Client: My target is a DUF2218 domain-containing protein from Alphaproteobacteria: MPASVARVAMEQPRRYLGQLCRHFAHRLPVTLAETSGSIAFPAGTCALAAEGDVLALRIEAADPAALPGLEDVVARHLLRFAFRDPPEVSWAREAG

My starting minibinder is: GVTIKFVAEYESKKGLIEPIFQVKVGDKHYEIEIEKDKNNNVKEITIFFFAKKVTEKQKKRMAKIAMEIAKEEGYKNVKRIIYNIID

Predicted complex (target, then binder):
Amino acid sequence: MPASVARVAMEQPRRYLGQLCRHFAHRLPVTLAETSGSIAFPAGTCALAAEGDVLALRIEAADPAALPGLEDVVARHLLRFAFRDPPEVSWAREAG
Amino acid sequence: GVTIKFVAEYESKKGLIEPIFQVKVGDKHYEIEIEKDKNNNVKEITIFFFAKKVTEKQKKRMAKIAMEIAKEEGYKNVKRIIYNIID
């Protein structure tokens, strides 16, 4: 499965995991637990995990052409929620 | 109508307390984040709009709701309100 991953170093990763999931739950299927969550976009899925001072993001899509758009949607929202101290978000494609 | 729901509260490394509220007005939703000290003095309120455009009337309405939340919770001395628009 084509995938893109980011490990985002930031303070309070659980806070932003929650904010992302609650935001998208308004219009998309979402699961949300204390340190993990998932968002089901039409073109793929994003798994989120809060691991210490890291927000771990994993996007999967059957069509690899969908990955850049999903990366942008997730990063754009994260950066807007974290506007006081925006983290660096770097995506890495998984080798097949 | 207007519904207001407390959803979470966080504490920063500097000891500031950060309660978060979801607000629904009609079919639109908003998120209000408050940053305060332990004595309930509010340093900042951030109002998140999930829309392409936001009017000054909408900002004033949401600022009024944010101030009502602060009053009901016993928060005081609000220093500033920020409007964050997310498309």

Consultant: The structures and binding effects discussed here are all inferred by computation, not observed.

Client: The first trial edits binder glutamate 33 to serine. Glu33 forms a salt bridge with target Arg15 and a hydrogen bond with Gln19. Is the variant better, worse or the same?

Consultant: The same, by prediction, so the starting design remains the baseline. Serine only grazes Arg15, suggesting that both bonds are dispensable.

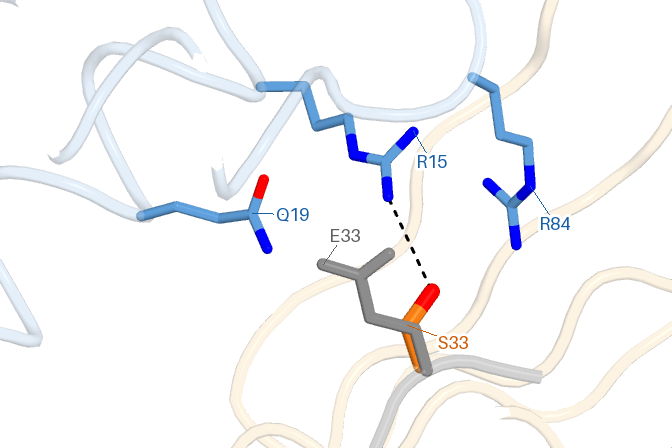
Glutamate 33 to serine near target Arg15, Gln19 and Arg84, with the old side chain gray, the new orange and target residues blue. Each close-up shows one of several predicted models, with close polar atoms joined by dashes; the text counts only contacts that most of the models share.

Client: On strand 4, Thr46 rests against target Phe83 and hydrogen-bonds to Arg84. What's the binding outcome of threonine 46 to isoleucine?

Consultant: No meaningful shift is predicted. Isoleucine keeps the Phe83 contact, and its greasier surface may offset the lost bond.

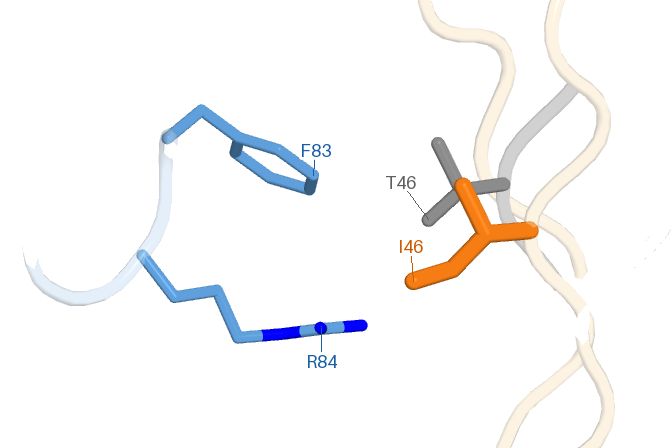
Threonine 46 to isoleucine beside target Phe83 and Arg84.

Client: Phe50, on the same strand, touches target His23 and Phe81. Would you keep or drop phenylalanine 50 to tyrosine?

Consultant: Keep it as the new baseline; predicted binding improves. Tyrosine has the same partners, and binder Glu11 gains a backbone hydrogen bond to target Gln12. The added hydroxyl makes no evident bond, so the cause is unclear.

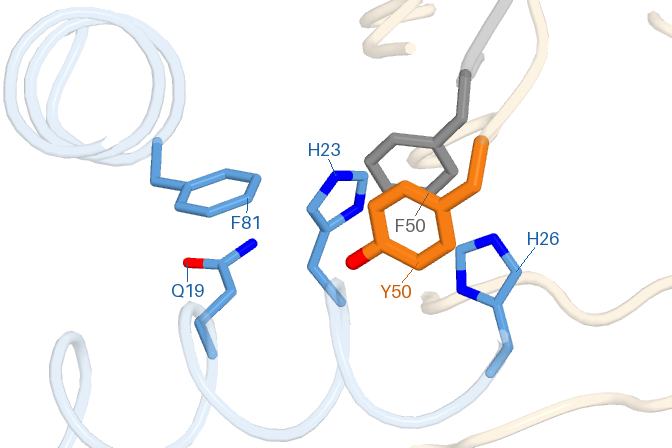
Phenylalanine 50 to tyrosine among target Gln19, His23, His26 and Phe81.

Client: Now I combine phenylalanine 6 to lysine, lysine 14 to aspartate, threonine 46 to isoleucine and phenylalanine 48 to isoleucine. The first two have no lasting target contact, Thr46 meets target Phe83 and Arg84, and Phe48 meets Phe81. Might this bind more poorly?

Consultant: Yes, poorer binding is expected. The isoleucines still touch Phe83 and Phe81, but the bond to Arg84 and backbone bonds to target Gln12 and Arg80 vanish. Ile46 was harmless earlier, so losing the ring at 48 is one suspect, though it isn't isolated.

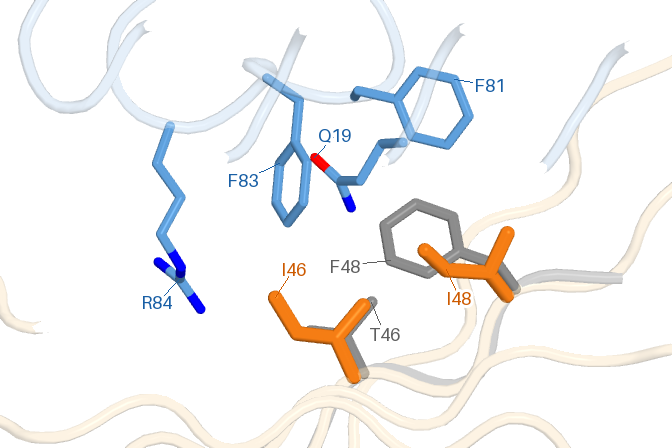
Phenylalanine 48 and threonine 46 to isoleucine, near target Gln19, Phe81, Phe83 and Arg84.

Client: Next come isoleucine 20 to valine, histidine 29 to tyrosine, lysine 59 to phenylalanine and tyrosine 83 to phenylalanine. Ile20 brushes target Arg15 and Arg22, His29 packs and hydrogen-bonds with His26, and the others make no steady contact. Better, worse or the same?

Consultant: Better, by prediction, and all four enter the baseline. Val20 brushes only Arg22, Tyr29 lies against His26 without the bond, and both phenylalanines stay off the target. These contacts don't explain the gain.

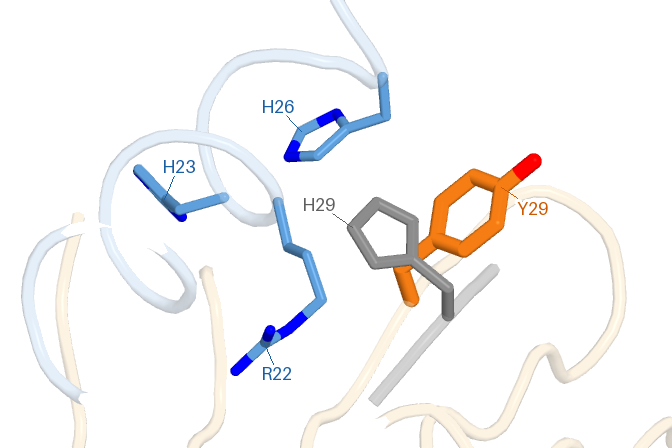
Histidine 29 to tyrosine near target Arg22, His23 and His26.

Client: What's the outcome of tyrosine 50 to leucine, replacing the ring against target His23 and Phe81?

Consultant: A predicted reduction in binding. Leucine reaches only His23, and binder Phe48 loses a contact with target Gln19. A broad ring probably fills this space better.

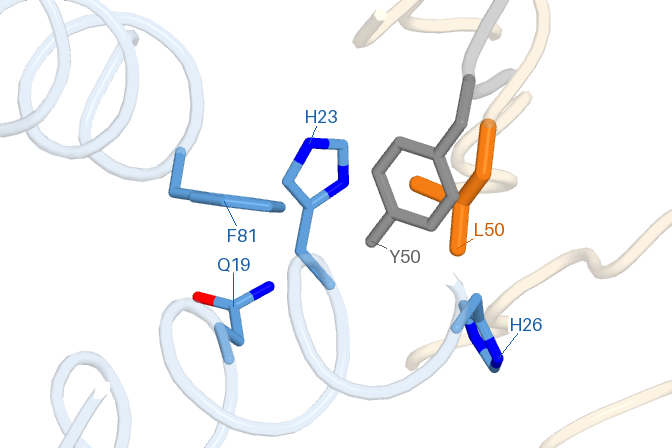
Tyrosine 50 to leucine among target Gln19, His23, His26 and Phe81.

Client: Take serine 12 to glutamine, glutamine 22 to glutamate, glutamate 33 to lysine and asparagine 84 to glycine. The first two skim target Gln12 and Arg22 respectively, Glu33 pairs with Arg15, and Asn84 bonds to Arg80's backbone. Keep or drop?

Consultant: Drop it; predicted binding suffers. Binder Glu22 and Lys33 hydrogen-bond to target His26 and Gln19, but Lys33 puts positive charge beside Arg15, and Gly84 loses the Arg80 bond. Repulsion or a glycine-loosened strand could be responsible.

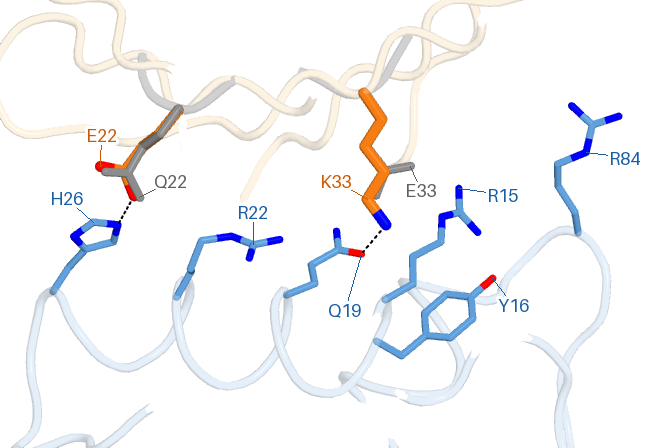
Glutamate 33 to lysine and glutamine 22 to glutamate, with target Arg15, Tyr16, Gln19, Arg22, His26 and Arg84.

Client: Might asparagine 84 to valine bind more poorly? Binder Asn84, on strand 5, hydrogen-bonds to the backbone of target Arg80.

Consultant: No; binding should be similar. Valine trades that bond for contact with target Phe83, apparently an even exchange.

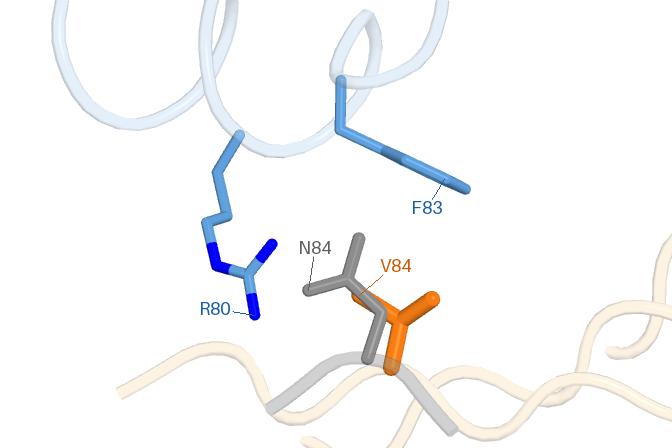
Asparagine 84 to valine beside target Arg80 and Phe83.

Client: Is threonine 46 to tyrosine, at the spot touching target Phe83 and Arg84, better, worse or the same?

Consultant: Worse, by prediction. Tyrosine lies against both, without the hydrogen bond, while binder Ile82 loses target Phe83 and Asn84 loses its Arg80 bond. Since isoleucine was tolerated, the bulky ring probably crowds its neighbors.

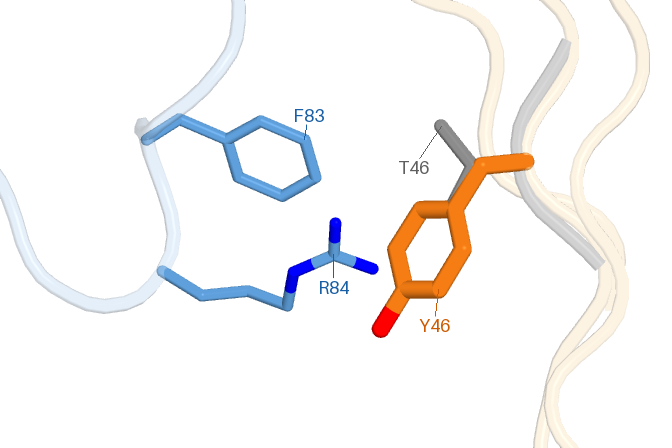
Threonine 46 to tyrosine beside target Phe83 and Arg84.

Client: What's the outcome of tyrosine 10 to aspartate, glutamate 31 to histidine, glutamate 33 to glutamine and isoleucine 82 to leucine together? Tyr10 touches target Arg15, the glutamates pair with Arg22 and Arg15 respectively, and Ile82 touches Phe83.

Consultant: A large predicted reduction. No reliable bound arrangement emerges, so I can't describe new contacts. Removing two salt bridges at once may be too much, but no single edit can be blamed.

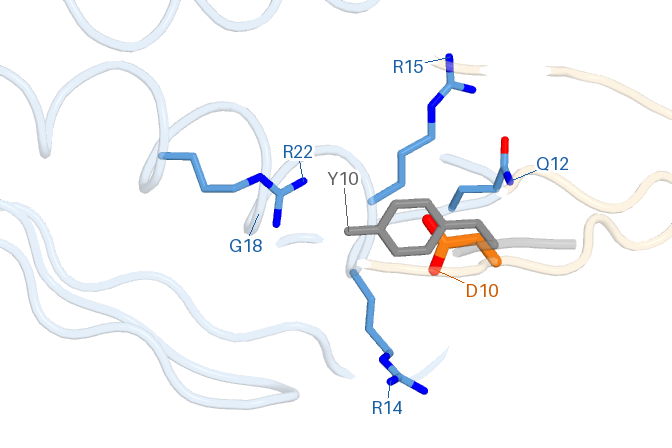
Tyrosine 10 to aspartate near target Gln12, Arg14, Arg15, Gly18 and Arg22.

Client: On strand 2, Glu18 hydrogen-bonds to target Gln12 and forms a salt bridge with Arg15. Would you keep glutamate 18 to tyrosine?

Consultant: Keep it as the new baseline; modelled binding improves. Tyrosine packs against both residues, and binder Glu31 and Glu33 settle against target Arg22 and Arg15. Binder Tyr50 also exchanges target Phe81 for His26. Aromatic rings pair well with arginine's flat, charged end, which may outweigh an exposed salt bridge.

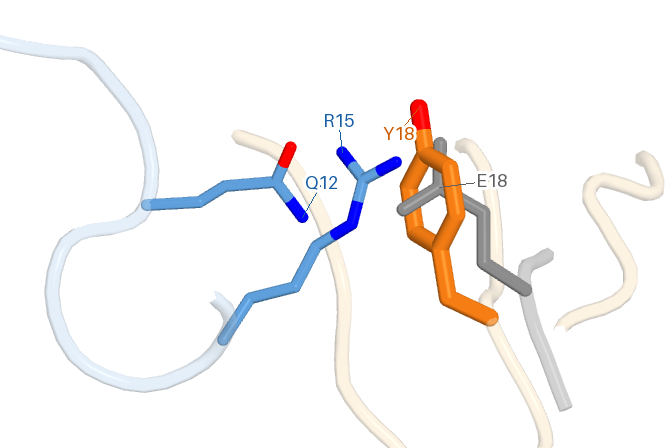
Glutamate 18 to tyrosine beside target Gln12 and Arg15.

Client: Ile85 hydrogen-bonds through its backbone to target Arg80. Might isoleucine 85 to asparagine bind more poorly?

Consultant: Yes, weaker binding is expected. That bond survives, while binder Asp87 loses its backbone bond to target His23. Asparagine favors strands less than isoleucine does, so it may unsettle this end of the binder.

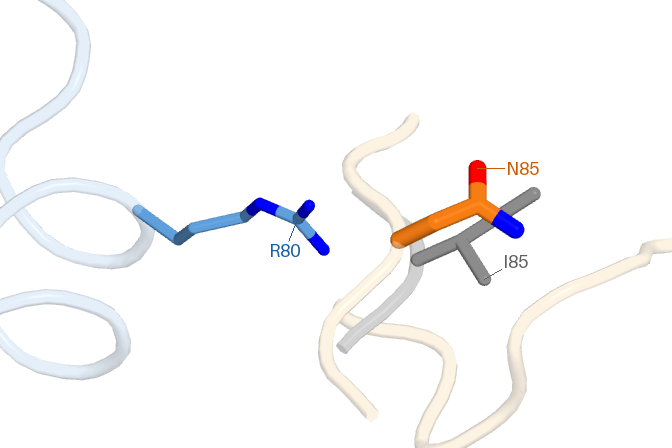
Isoleucine 85 to asparagine beside target Arg80.

Client: Glu44, on strand 4, has a salt bridge with target Arg84. How does glutamate 44 to methionine compare with the baseline?

Consultant: The same, in the predictions. Methionine lies along Arg84 while binder Glu35 takes over the salt bridge, which probably compensates.

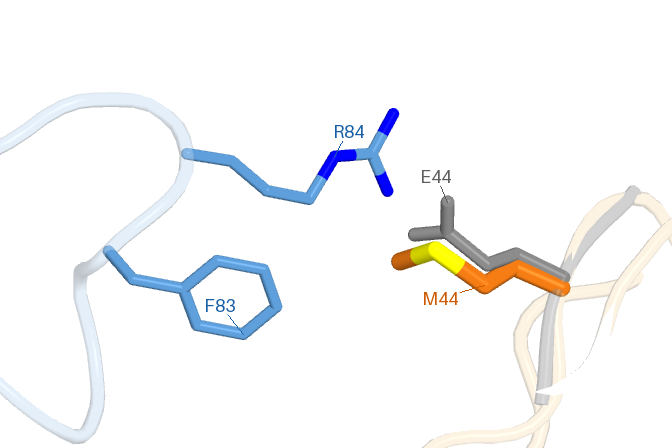
Glutamate 44 to methionine near target Phe83 and Arg84.

Client: And the outcome of glutamate 44 to lysine, facing that same Arg84?

Consultant: A large reduction in predicted binding. Lysine sets positive charge against positive charge, and distant contacts with target Arg22, His23 and His26 are lost. Since neutral methionine was tolerated, repulsion is the likely cause.

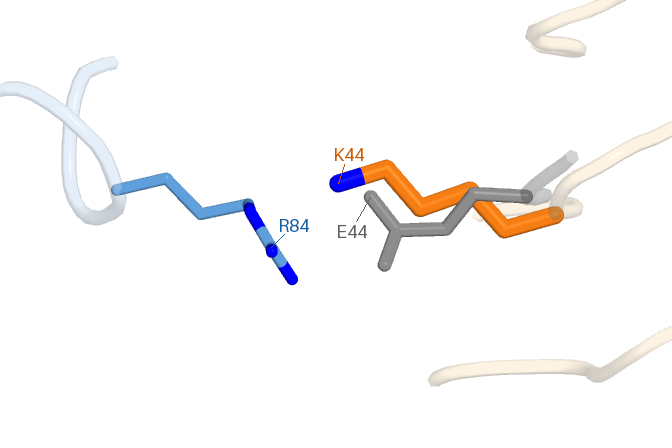
Glutamate 44 to lysine beside target Arg84.

Client: Tyr29, on strand 3, leans on target His26. Keep or drop tyrosine 29 to histidine?

Consultant: Either way; predicted binding doesn't shift, so the baseline keeps tyrosine. Histidine touches His26 too, suggesting that either ring serves and that Tyr29 alone doesn't account for its group's earlier gain.

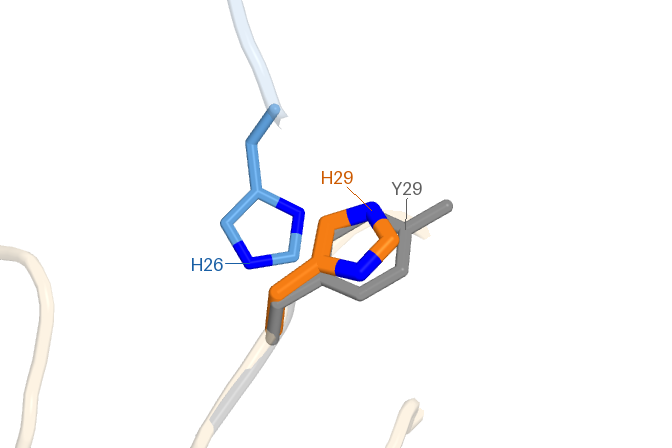
Tyrosine 29 to histidine beside target His26.

Client: Now serine 12 to valine, tyrosine 18 to phenylalanine, tyrosine 50 to arginine and isoleucine 85 to threonine. Ser12 touches target Gln12, Tyr18 covers Gln12 and Arg15, Tyr50 meets His23 and His26, and Ile85 bonds to Arg80. Might this bind more poorly?

Consultant: Yes, far poorer binding is expected. Val12 adds target Glu11 and Thr85 keeps its bond, but Phe18 loses Gln12, and Arg50 leaves His26 to sit by target Arg27. That charge clash is plausible as a cause, though untested alone.

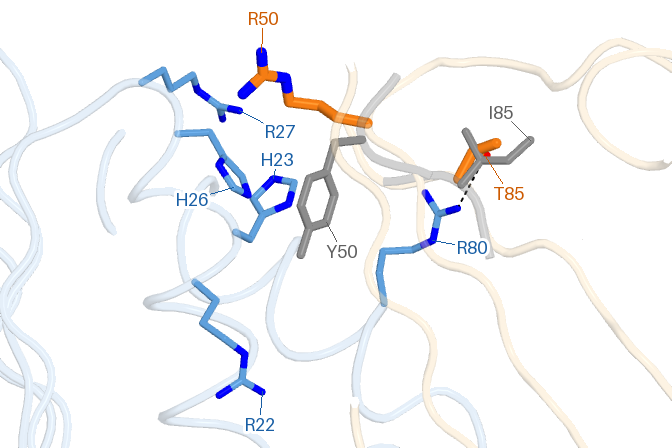
Tyrosine 50 to arginine and isoleucine 85 to threonine, with target Arg22, His23, His26, Arg27 and Arg80.

Client: On strand 1, Tyr10 now lies against target Arg14 and Arg15 and hydrogen-bonds to Arg22. Is tyrosine 10 to aspartate alone better, worse or the same?

Consultant: The same, by prediction. Aspartate keeps Arg15, forms a salt bridge with Arg14 and bonds to target Gln12, perhaps balancing the lost packing. It probably didn't cause the earlier collapse by itself, though the baseline has since changed.

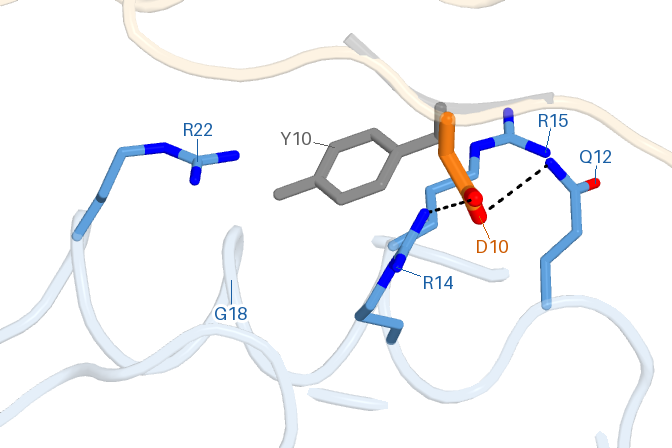
Tyrosine 10 to aspartate among target Gln12, Arg14, Arg15, Gly18 and Arg22.

Client: What's the outcome of valine 20 to isoleucine, tyrosine 29 to histidine, asparagine 39 to lysine and phenylalanine 48 to tyrosine? Val20 grazes target Arg22, Tyr29 touches His26, loop residue Asn39 has no steady partner, and Phe48 meets Phe81.

Consultant: A predicted reduction. Those contacts persist and Tyr48 adds a hydrogen bond to target Gln19, but binder Glu33 and Asn84 lose packing against target Arg15 and Phe83. His29 was neutral alone; I can't separate the other three.

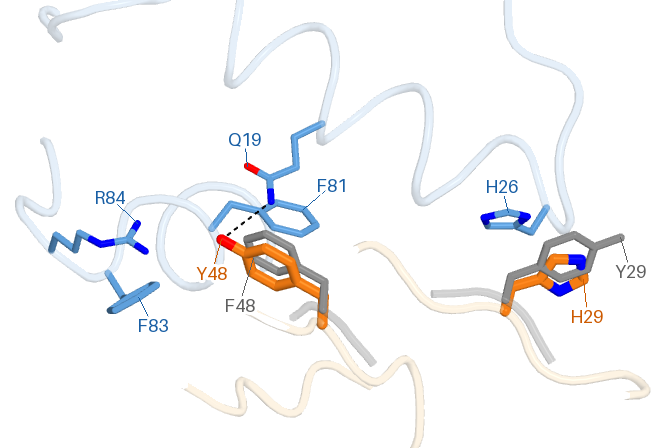
Phenylalanine 48 to tyrosine and tyrosine 29 to histidine, with target Gln19, His26, Phe81, Phe83 and Arg84.

Client: Consider glutamate 11 to threonine, glutamate 33 to histidine, tyrosine 50 to leucine and isoleucine 85 to tyrosine. Binder Glu11 skims target Gln12, Glu33 binds Arg15 and Gln19, Tyr50 meets His23 and His26, and Ile85 bonds to Arg80. Keep or drop?

Consultant: Either way; predicted binding doesn't shift, so the baseline stands. His33 bonds to Arg15 and touches Gln19, Leu50 retains only His23, and Thr11 and Tyr85 have no steady partners. Leucine's earlier penalty may be offset or depend on its surroundings; the contacts don't say.

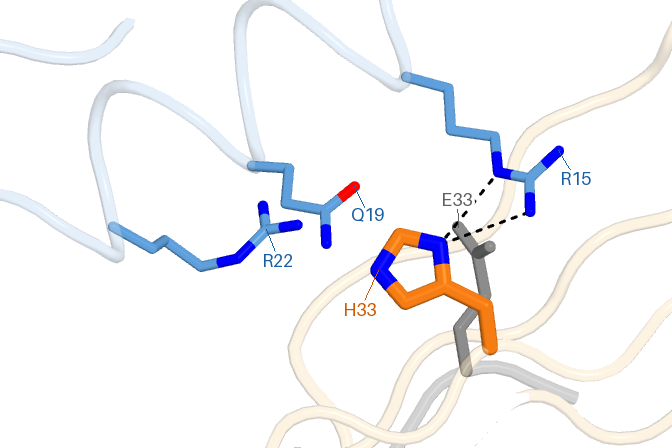
Glutamate 33 to histidine near target Arg15, Gln19 and Arg22.

Client: Which design is best overall, and what does this target want?

Consultant: The baseline carrying Tyr18, Val20, Tyr29, Tyr50, Phe59 and Phe83, which is predicted to bind far better than the start: GVTIKFVAEYESKKGLIYPVFQVKVGDKYYEIEIEKDKNNNVKEITIFFYAKKVTEKQFKRMAKIAMEIAKEEGYKNVKRIIFNIID

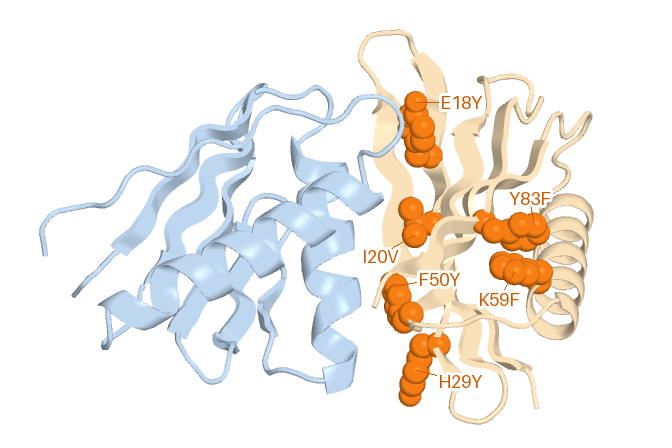
The final complex, with the target pale blue, the binder pale orange and side chains that differ from the start as orange spheres.

Consultant: The predictions favor aromatic rings against this arginine- and histidine-rich face. Binder Tyr18 over target Gln12 and Arg15, and Tyr50 by His23 and His26, are the individually supported gains. Position 29 accepts tyrosine or histidine.

Target Phe81 and Phe83 form a hydrophobic patch met by binder Phe48, Ile82, Ile86 and a compact side chain at 46. Binder Ile85 is preferred over asparagine where the backbone bonds to target Arg80.

Binder glutamates 31, 33 and 44 complement target Arg22, Arg15 and Arg84, although 33 and 44 each tolerate a neutral replacement. The predictions argue against bulk at 46 and against positive charge facing the arginines, clearly at 44 and tentatively at 33 and 50.